# An antibody Fv against a phage integrase SAM-like domain

How can antibody loops grip a surface where greasy side chains lie among arginines, lysines and histidines? Covering the former sheds water favorably, but burying a charge without a partner is costly. The site belongs to a phage integrase N-terminal SAM-like domain-containing protein from Gammaproteobacteria.

Target: MLQSVHQEMLRRRYAKRTIETYLHWIKRFILFHQKRHPETMGDAEVEAFLDHLVLKREVAAGTQALMLNTLCFLYRDIIGRPLSLNLNFVKSQRPRKLPVDGGNYP

Starting Fv: VH: QVQLVQSGAEVKKPGASVKVSCKASGYNFSSSAIGWFRQAPGQGLEWIGDIWPGYSYTNYNEIFKGKATMTADTSTNTAYMELSSLRSEDTAVYYCSRLDYDFTFAYWGQGTLVTVSS VL: DIQMTQRPDSLSASVGDRVTMSCKSSQSVLTLADDKDYLTWYQQKPGQPPKLLIYWASRRASGVPDRFSGSGSGTDFTFTISSLQPEDIATYYCQNYSIFGATFGQGTKVEIK

Modelled complex:
């Protein structure tokens, strides 16, 4: 799975920063749940992680959205079982920090 | 309790290989990652790589590619790190550690001394 | 490749002294995925594995005494022991984690006068 994510993003010519961000969040998701495999998880586990990021880690709205986009990619394009369209989770209202070196995410 | 127990000290000749083991307990081995590190006598720490046992996925430090090989056995909850073509500068203590959610290494094995001498 | 440089290489201080050391990275350790500085401080005593003290530049790990603290952002980081204790004799390492690898500083050795 993780190798497939990296290879598929390279095949699609994703920017290095985007690949780093997606691998970052997929690895964080795996380590958060500590379950057998993301293929055995779904909407409930994604909702729990989204809630955790806002309620316990106080992430910015842009950060939460970026993580959600990452997991949507994982389940749609790698696992082949898309997430539900209307996940139920607590949305962040915190502002995004600006990059120190002026980089932009896609 | 999370525990990582490493194999015992090894003495090897130049050109040989060594395989260090790291047996994990107290957590889900297949849903975590193990980092491997080395520390030569009187020197700092070097990251060798990490392995994701349940995903057959490895990241290597470039300087260890072709030198180190990381594997894992999920049936015994044991990670392995093998060094080939040993040289005297490979003499070091080798550590395994679990990569945690916050991308930290809080749980370490006791270390395995590998001595390479002619 | 990111380089981590610690200063000083070693220091001696008396029990009760405030001890400060620095860690400078060749590139920002700020991760744009979650806006965290992935800069970690470890303590290592001879014959022992490293012990996690501080992560994300300034967060104290569970069970770590309040006298240990970290600060900084981007490329410049500081580790402080507010009141040095005899058991704090060790080498202290900063470490950056990125998704493609980890890098340690060379360490700062702390001794008691």
């Amino acid at each position: 799975m993780l190798q497939s994510v990296h290879q598929e993003m390279l095949r699609r010519r994703y920017a290095k920063r985007t690949i780093e961000t997606y691998l970052h969040w997929i690895k964080r998701f795996i380590l958060f749940h500590q379950k057998r495999h993301p293929e055995t998880m779904g909407d409930a586990e994604v909702e729990a992680f989204l809630d955790h990021l806002v309620l316990k880690r106080e992430v910015a709205a842009g950060t939460q959205a970026l993580m959600l986009n990452t997991l949507c990619f994982l389940y749609r394009d790698i696992i082949g079982r898309p997430l539900s369209l209307n996940l139920n989770f607590v949305k962040s209202q915190r502002p995004r920090k600006l990059p120190v070196d002026g980089g932009n995410y896609p | 309790q999370v525990q990582l127990v490493q194999s015992g000290a090894e003495v090897k000749k130049p050109g040989a290989s060594v395989k260090v083991s790291c047996k994990a307990s107290g957590y889900n081995f297949s849903s975590s990652a193990i980092g491997w590190f080395r520390q030569a006598p009187g020197q700092g720490l070097e990251w060798i790589g990490d392995i994701w046992p349940g995903y057959s996925y490895t990241n290597y430090n470039e300087i260890f590619k072709g030198k180190a090989t990381m594997t894992a056995d999920t049936s015994t909850n044991t990670a392995y790190m093998e060094l080939s073509s040993l040289r005297s500068e490979d003499t070091a203590v080798y550590y395994c550690s679990r990569l945690d959610y916050d991308f930290t290494f809080a749980y370490w094995g006791q270390g395995t001394l590998v001595t390479v001498s002619s | 490749d990111i380089q981590m440089t610690q200063r000083p290489d070693s220091l001696s201080a008396s029990v009760g002294d405030r001890v400060t050391m620095s860690c400078k990275s060749s590139q920002s350790v700020l991760t744009l995925a979650d806006d965290k500085d992935y800069l970690t401080w470890y303590q290592q005593k001879p014959g022992q594995p490293p012990k996690l003290l501080i992560y994300w530049a300034s967060r104290r790990a569970s069970g770590v005494p309040d006298r240990f603290s970290g600060s900084g952002s981007g490329t410049d980081f500081t580790f402080t022991i507010s009141s040095l204790q005899p058991e704090d004799i060790a080498t202290y390492y900063c470490q950056n984690y990125s998704i493609f690898g980890a890098t340690f500083g060379q360490g700062t050795k702390v001794e008691i006068k």

All structures and binding effects described here are computed, not measured. Numbering is sequential along each chain. Binder residues are marked heavy or light, and all others are the target's. Each variant is built on, and compared with, the best design so far, called the template.

## The helical face and its rim

Q: What do heavy Ser31Tyr, heavy Trp52Phe and light Lys36Arg do together?

A: Computed binding goes up, and this variant becomes the template. Heavy Tyr31 trades serine's hydrogen bonds to the target backbone for packing along the loop from Gln34 to His37. Heavy Phe52 keeps Leu2, Lys27 and Leu31 and adds Ile30. Light Arg36 gains a hydrogen bond to the Arg57 backbone. Any of these could contribute.

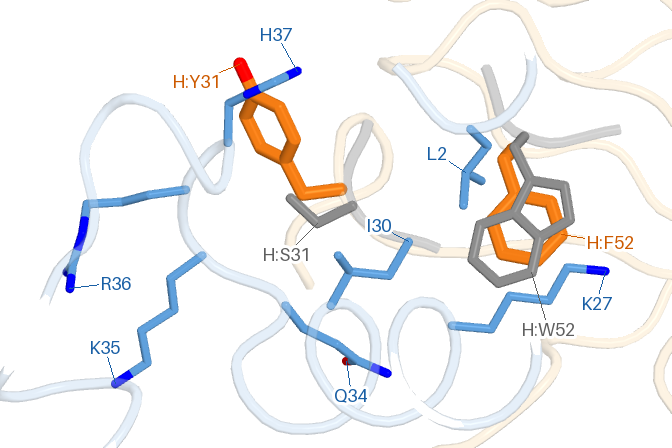
Heavy Ser31Tyr and Trp52Phe near Leu2, Lys27, Ile30 and Gln34 to His37, with old side chains gray, new ones orange and target residues blue. These views use one predicted model apiece and draw its polar contacts as dashes; the text follows the consensus of the predictions, so the two can differ.

Q: What about heavy Tyr31Ser, Tyr101Leu and Phe103Tyr?

A: The predicted effect is strongly negative, with no reliable pose. Heavy Tyr101 had hydrogen-bonded to Arg28, which leucine's side chain cannot do, and heavy Phe103 lay against His24, Lys27, Arg28 and Leu31. The swaps cannot be judged separately.

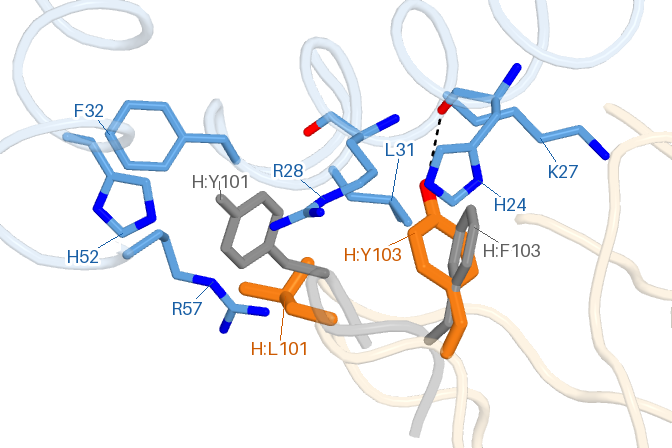
Heavy Tyr101Leu and Phe103Tyr near His24, Arg28, Leu31 and Arg57.

Q: How does light Ile99Val fare?

A: Computed binding holds level, so the template stays. Valine still touches Glu20, Leu23 and His24 and adds contact with Lys27, suggesting that the extra carbon is dispensable.

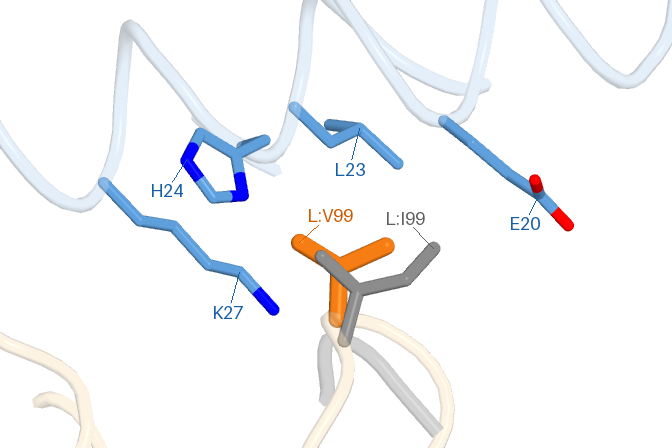
Light Ile99Val beside Glu20, Leu23, His24 and Lys27.

Q: What follows from light Ala33Thr?

A: Computed binding goes down sharply. Alanine nestles against Thr21, His24 and Trp25, its backbone hydrogen-bonding to Trp25. Threonine keeps only His24, probably because its branched side chain is too bulky here.

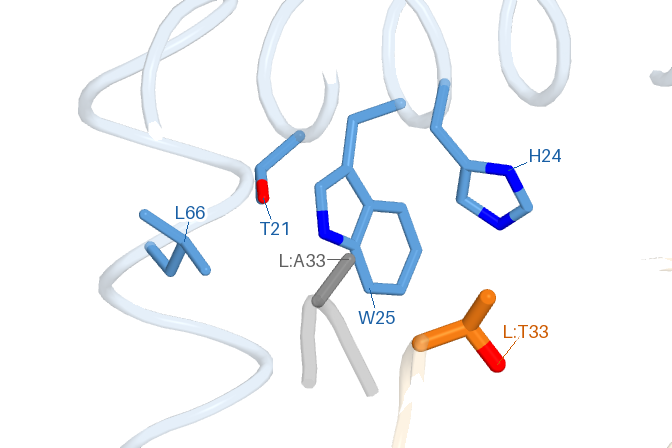
Light Ala33Thr beside Thr21, His24 and Trp25.

## The target's N-terminus and neighboring contacts

Q: What happens with heavy Tyr57Asp, heavy Phe103Leu and light Asp35Gly?

A: The predicted effect is very negative, and the pose becomes uncertain. The swaps remove a ring from Leu2, Gln3 and Lys27, shrink the side chain facing His24 and Arg28, and delete light Asp35's salt bridge with Arg96. Which matters most is unresolved.

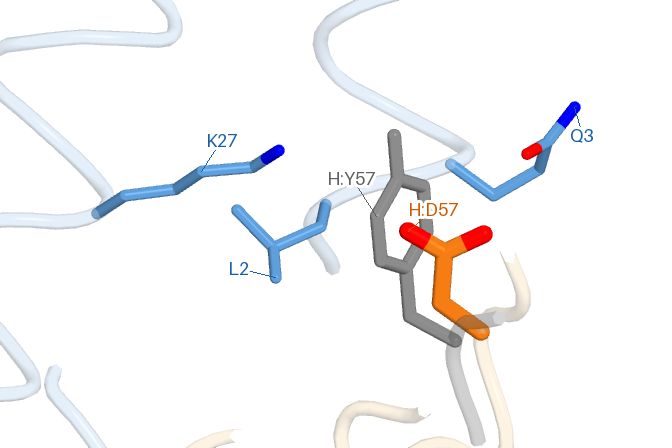
Heavy Tyr57Asp, laid onto the template's pose, near Leu2, Gln3 and Lys27.

Q: And heavy Ser32Pro, Tyr57Arg and Asp100Leu?

A: Computed binding goes far down, leaving no trustworthy pose. Heavy Ser32 had touched Gln34, while heavy Asp100 only grazed Leu31. Arginine near Lys27 might be repelled, or proline might distort CDR-H1.

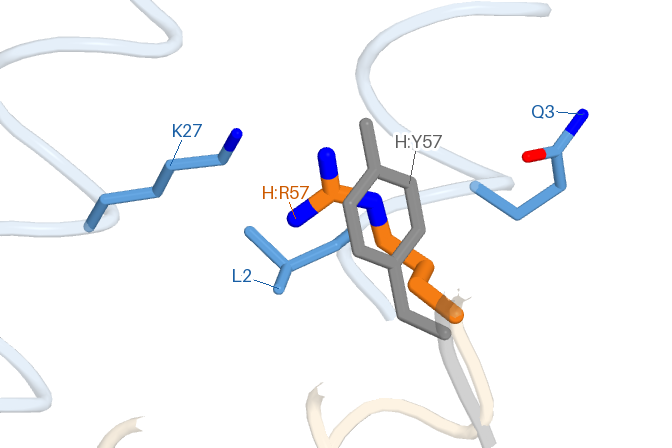
Heavy Tyr57Arg, laid onto the template's pose, near Leu2, Gln3 and Lys27.

Q: How do heavy Tyr57Gln, heavy Tyr101Trp and light Tyr38Pro combine?

A: Their predicted effect is strongly negative. Heavy Gln57 retains only Leu2. Heavy Trp101 still packs on Leu31 and Phe32, but both it and light Pro38 lose the tyrosines' hydrogen bonds to Arg28, plausibly a costly change.

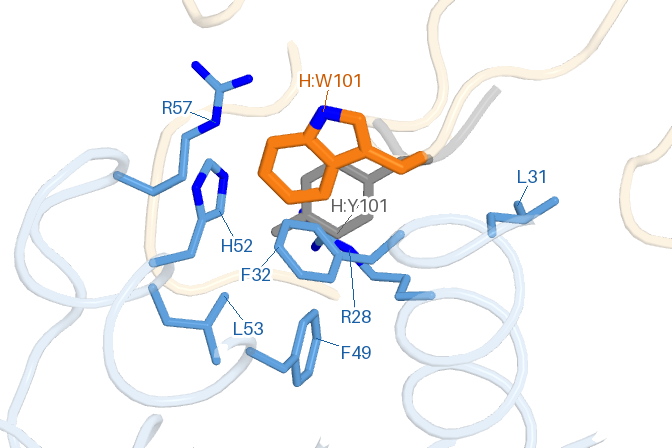
Heavy Tyr101Trp among Arg28, Leu31, Phe32, His52 and Arg57.

Q: What does heavy Tyr55Lys do?

A: Computed binding goes down steeply, and no dependable pose emerges. The ring had covered Met1, Leu2, Ile30, His37 and Pro38. A flexible, charged chain probably suits this largely nonpolar patch poorly.

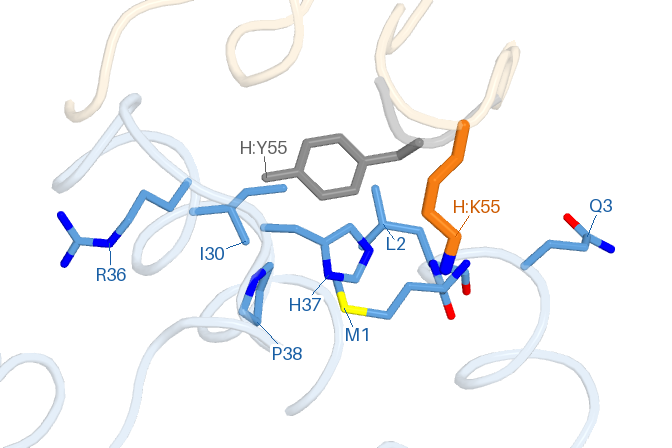
Heavy Tyr55Lys, laid onto the template's pose, near Met1, Leu2, Ile30, His37 and Pro38.

## CDR-L1 and CDR-H2 at the interface

Q: What comes of the charge reversal light Arg36Glu?

A: The predicted effect is neutral, and the template stands. A salt bridge with Lys97 replaces the hydrogen bond to the Arg57 backbone, so either charge apparently finds a partner.

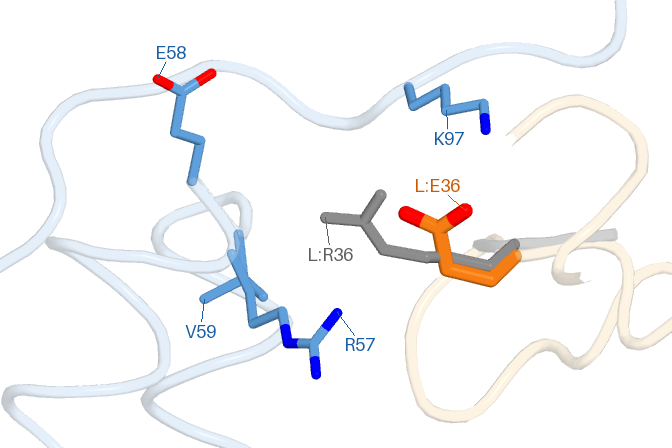
Light Arg36Glu near Arg57, Glu58, Val59 and Lys97.

Q: How about heavy Phe52Leu with light Asp34Glu and Arg59Tyr?

A: Computed binding goes down. Light Glu34 preserves the salt bridge with Arg28, and light Tyr59 removes a like charge near Arg57. Heavy Leu52, however, touches only Lys27, giving up Leu2, Ile30 and Leu31. That lost packing may outweigh the gains.

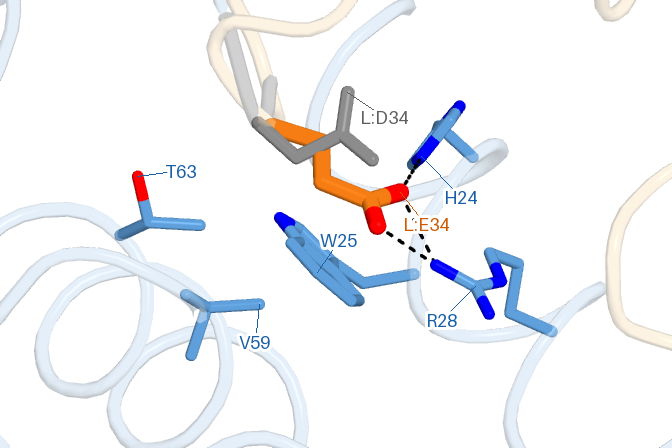
Light Asp34Glu beside His24, Trp25, Arg28 and Thr63.

Q: What results from heavy Ser32Tyr, heavy Phe52Tyr and light Asp34Phe?

A: A large negative effect is predicted, without a credible pose. Phenylalanine cannot replace light Asp34's salt bridge with Arg28. The tyrosines also add bulk near Gln34 and a hydroxyl near nonpolar residues, so the cause is ambiguous.

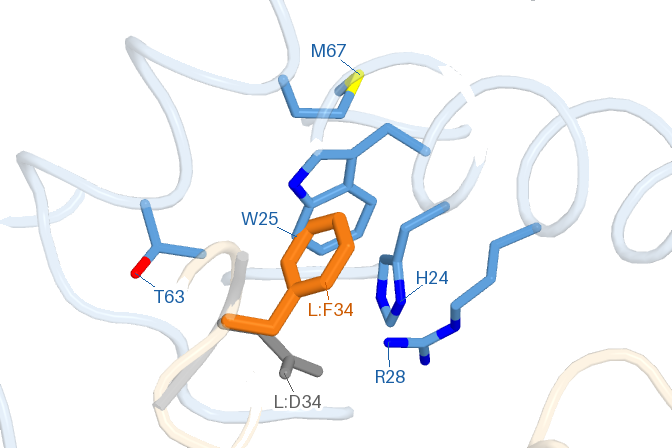
Light Asp34Phe, laid onto the template's pose, near His24, Trp25 and Arg28.

Q: What does heavy Tyr57Leu do alone?

A: Computed binding goes down markedly. Leucine holds Leu2 but loses Gln3 and Lys27, while heavy Phe52 loses Leu2 and heavy Tyr55 loses Met1. Hydrophobicity alone seems insufficient, and the tyrosine may also support its neighbors.

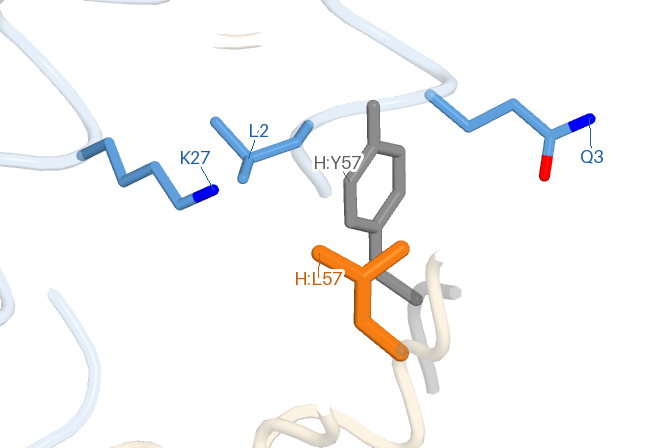
Heavy Tyr57Leu beside Leu2, Gln3 and Lys27.

## The Gln34 loop and the surroundings of Arg28

Q: How does heavy Tyr31Leu compare?

A: Its predicted effect is negative. Leucine touches the same stretch, Gln34 to His37, so the contacts do not explain the decline. A flat ring may simply cover it better.

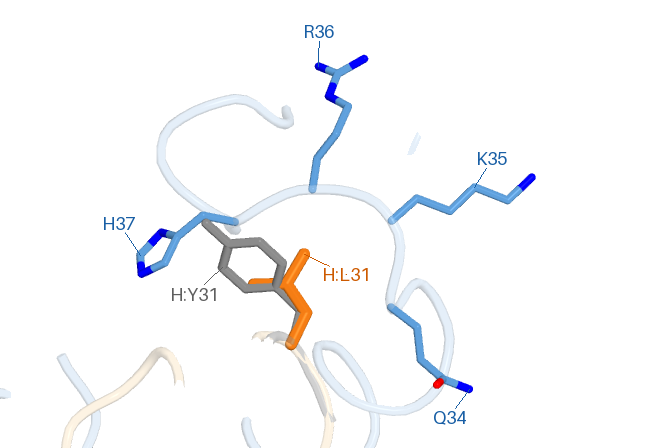
Heavy Tyr31Leu beside Gln34, Lys35, Arg36 and His37.

Q: What about heavy Tyr55Gly, heavy Tyr101Met and light Leu32Ile?

A: Computed binding goes down heavily, and the pose is unresolved. Glycine removes the ring over Ile30 and Pro38, methionine lacks tyrosine's hydroxyl for Arg28, and isoleucine reshapes the side chain facing Arg17. No swap is isolated.

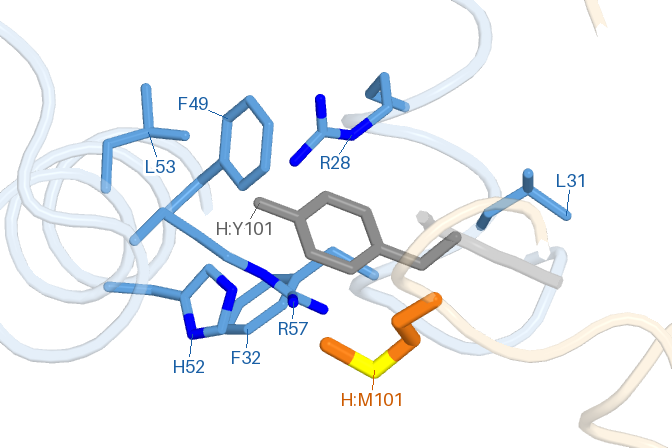
Heavy Tyr101Met among Arg28, Leu31, Phe32, His52 and Arg57.

Q: And heavy Tyr55Ile, heavy Tyr101Phe and light Asp34Asn?

A: The predicted effect is strongly negative, with no convincing placement. Arg28's partners lose a hydroxyl and a negative charge, and the patch around Ile30 loses its ring. Either could be responsible.

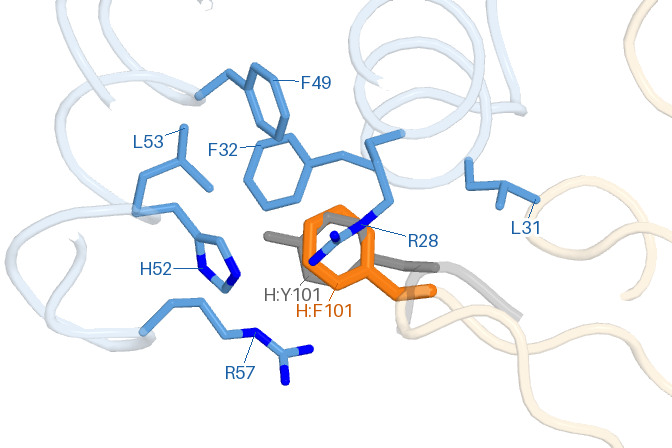
Heavy Tyr101Phe among Arg28, Leu31, Phe32, His52 and Arg57.

Q: What happens with heavy Tyr101Glu?

A: Computed binding goes up, making this the new template. Glutamate gives up Phe49 but keeps the backbone hydrogen bond to Arg28 and the packing on Leu31 and Phe32. It adds salt bridges with Arg28 and Arg57 and a hydrogen bond to His52. Matching these basic neighbors evidently counts for more than having a ring.

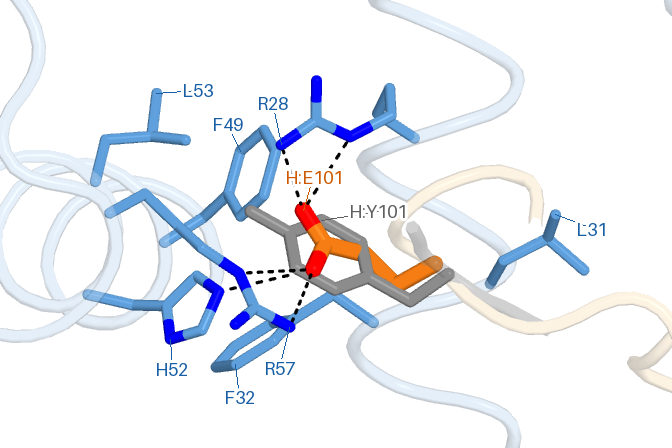
Heavy Tyr101Glu among Arg28, Leu31, Phe32, His52 and Arg57.

Q: How do heavy Tyr27Arg, Tyr55Phe and Phe103Leu fare with light Leu32Pro?

A: The predicted effect is positive, and all four enter the template. Heavy Phe55 covers tyrosine's patch plus Leu2, and heavy Arg98 gains a hydrogen bond to Gln34. Light Pro32 keeps Arg17, heavy Leu103 gives up Lys27 and Leu31, and heavy Arg27 has no lasting target contact. No single swap can take the credit.

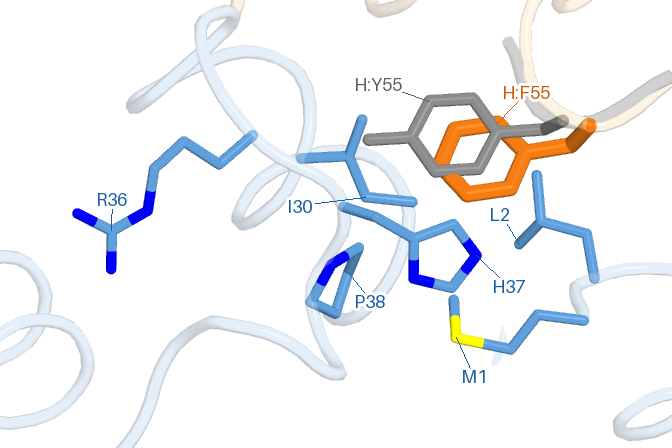
Heavy Tyr55Phe beside Met1, Leu2, Ile30, His37 and Pro38.

Q: What do heavy Tyr31Asn, heavy Ala33Gly and light Arg59Phe do?

A: Computed binding goes down sharply, so the template stays. Heavy Asn31 hydrogen-bonds to the target backbone but packs only on Gln34, and heavy Gly33 grazes Leu31 as alanine did. Light Phe59 loses the salt bridge that arginine now makes with Glu58, and light Tyr38 loses its hydrogen bond to Arg28. These losses may add up.

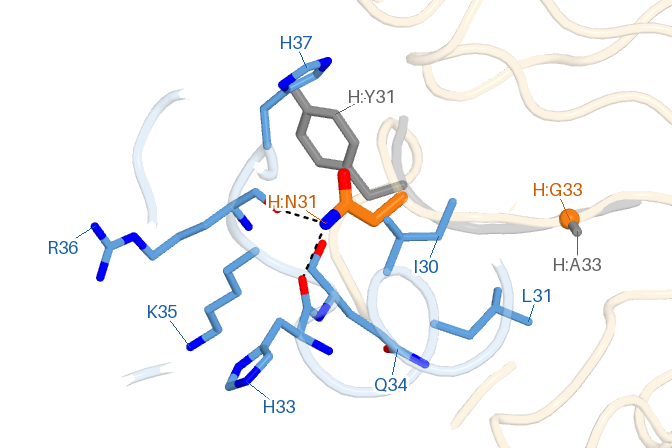
Heavy Tyr31Asn and Ala33Gly near Leu31 and His33 to His37.

## What this target wants

The best design carries heavy Tyr27Arg, Ser31Tyr, Trp52Phe, Tyr55Phe, Tyr101Glu and Phe103Leu, with light Leu32Pro and Lys36Arg. Its modelled interface is confident, and its predicted binding is far above the starting design's.

Best design: VH: QVQLVQSGAEVKKPGASVKVSCKASGRNFSYSAIGWFRQAPGQGLEWIGDIFPGFSYTNYNEIFKGKATMTADTSTNTAYMELSSLRSEDTAVYYCSRLDEDLTFAYWGQGTLVTVSS VL: DIQMTQRPDSLSASVGDRVTMSCKSSQSVLTPADDRDYLTWYQQKPGQPPKLLIYWASRRASGVPDRFSGSGSGTDFTFTISSLQPEDIATYYCQNYSIFGATFGQGTKVEIK

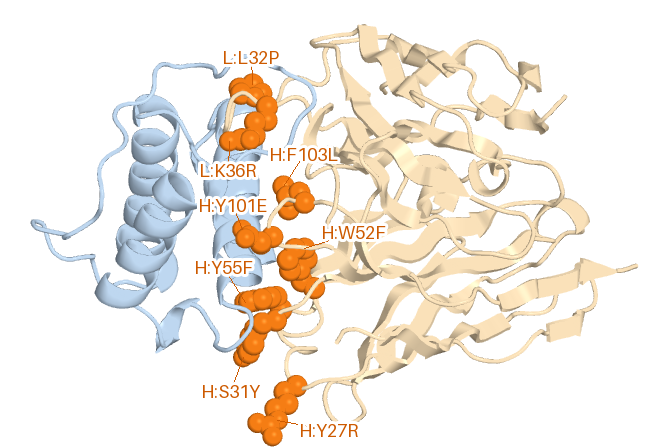
The whole complex, with the target pale blue, the binder pale orange and side chains that differ from the start as orange spheres.

The predictions favor acidic and hydrogen-bonding partners around Arg28 and Arg57. Heavy Glu101 has the most direct support, and it sits alongside heavy Asp102, light Asp34 and light Tyr38.

They also favor rings at heavy 52, 55 and 57 over the patch around Leu2 and Ile30, and tyrosine at heavy 31 along the Gln34 loop, though the evidence at heavy 52 comes only from combined swaps. Light 33 suits a small alanine against Trp25. Light 36 tolerates arginine or glutamate, and light 99 isoleucine or valine.

The clearest things to avoid are threonine at light 33, lysine at heavy 55 and leucine at heavy 31 or 57. Removing Arg28's polar partners also looks unfavorable, although that is seen only alongside other swaps.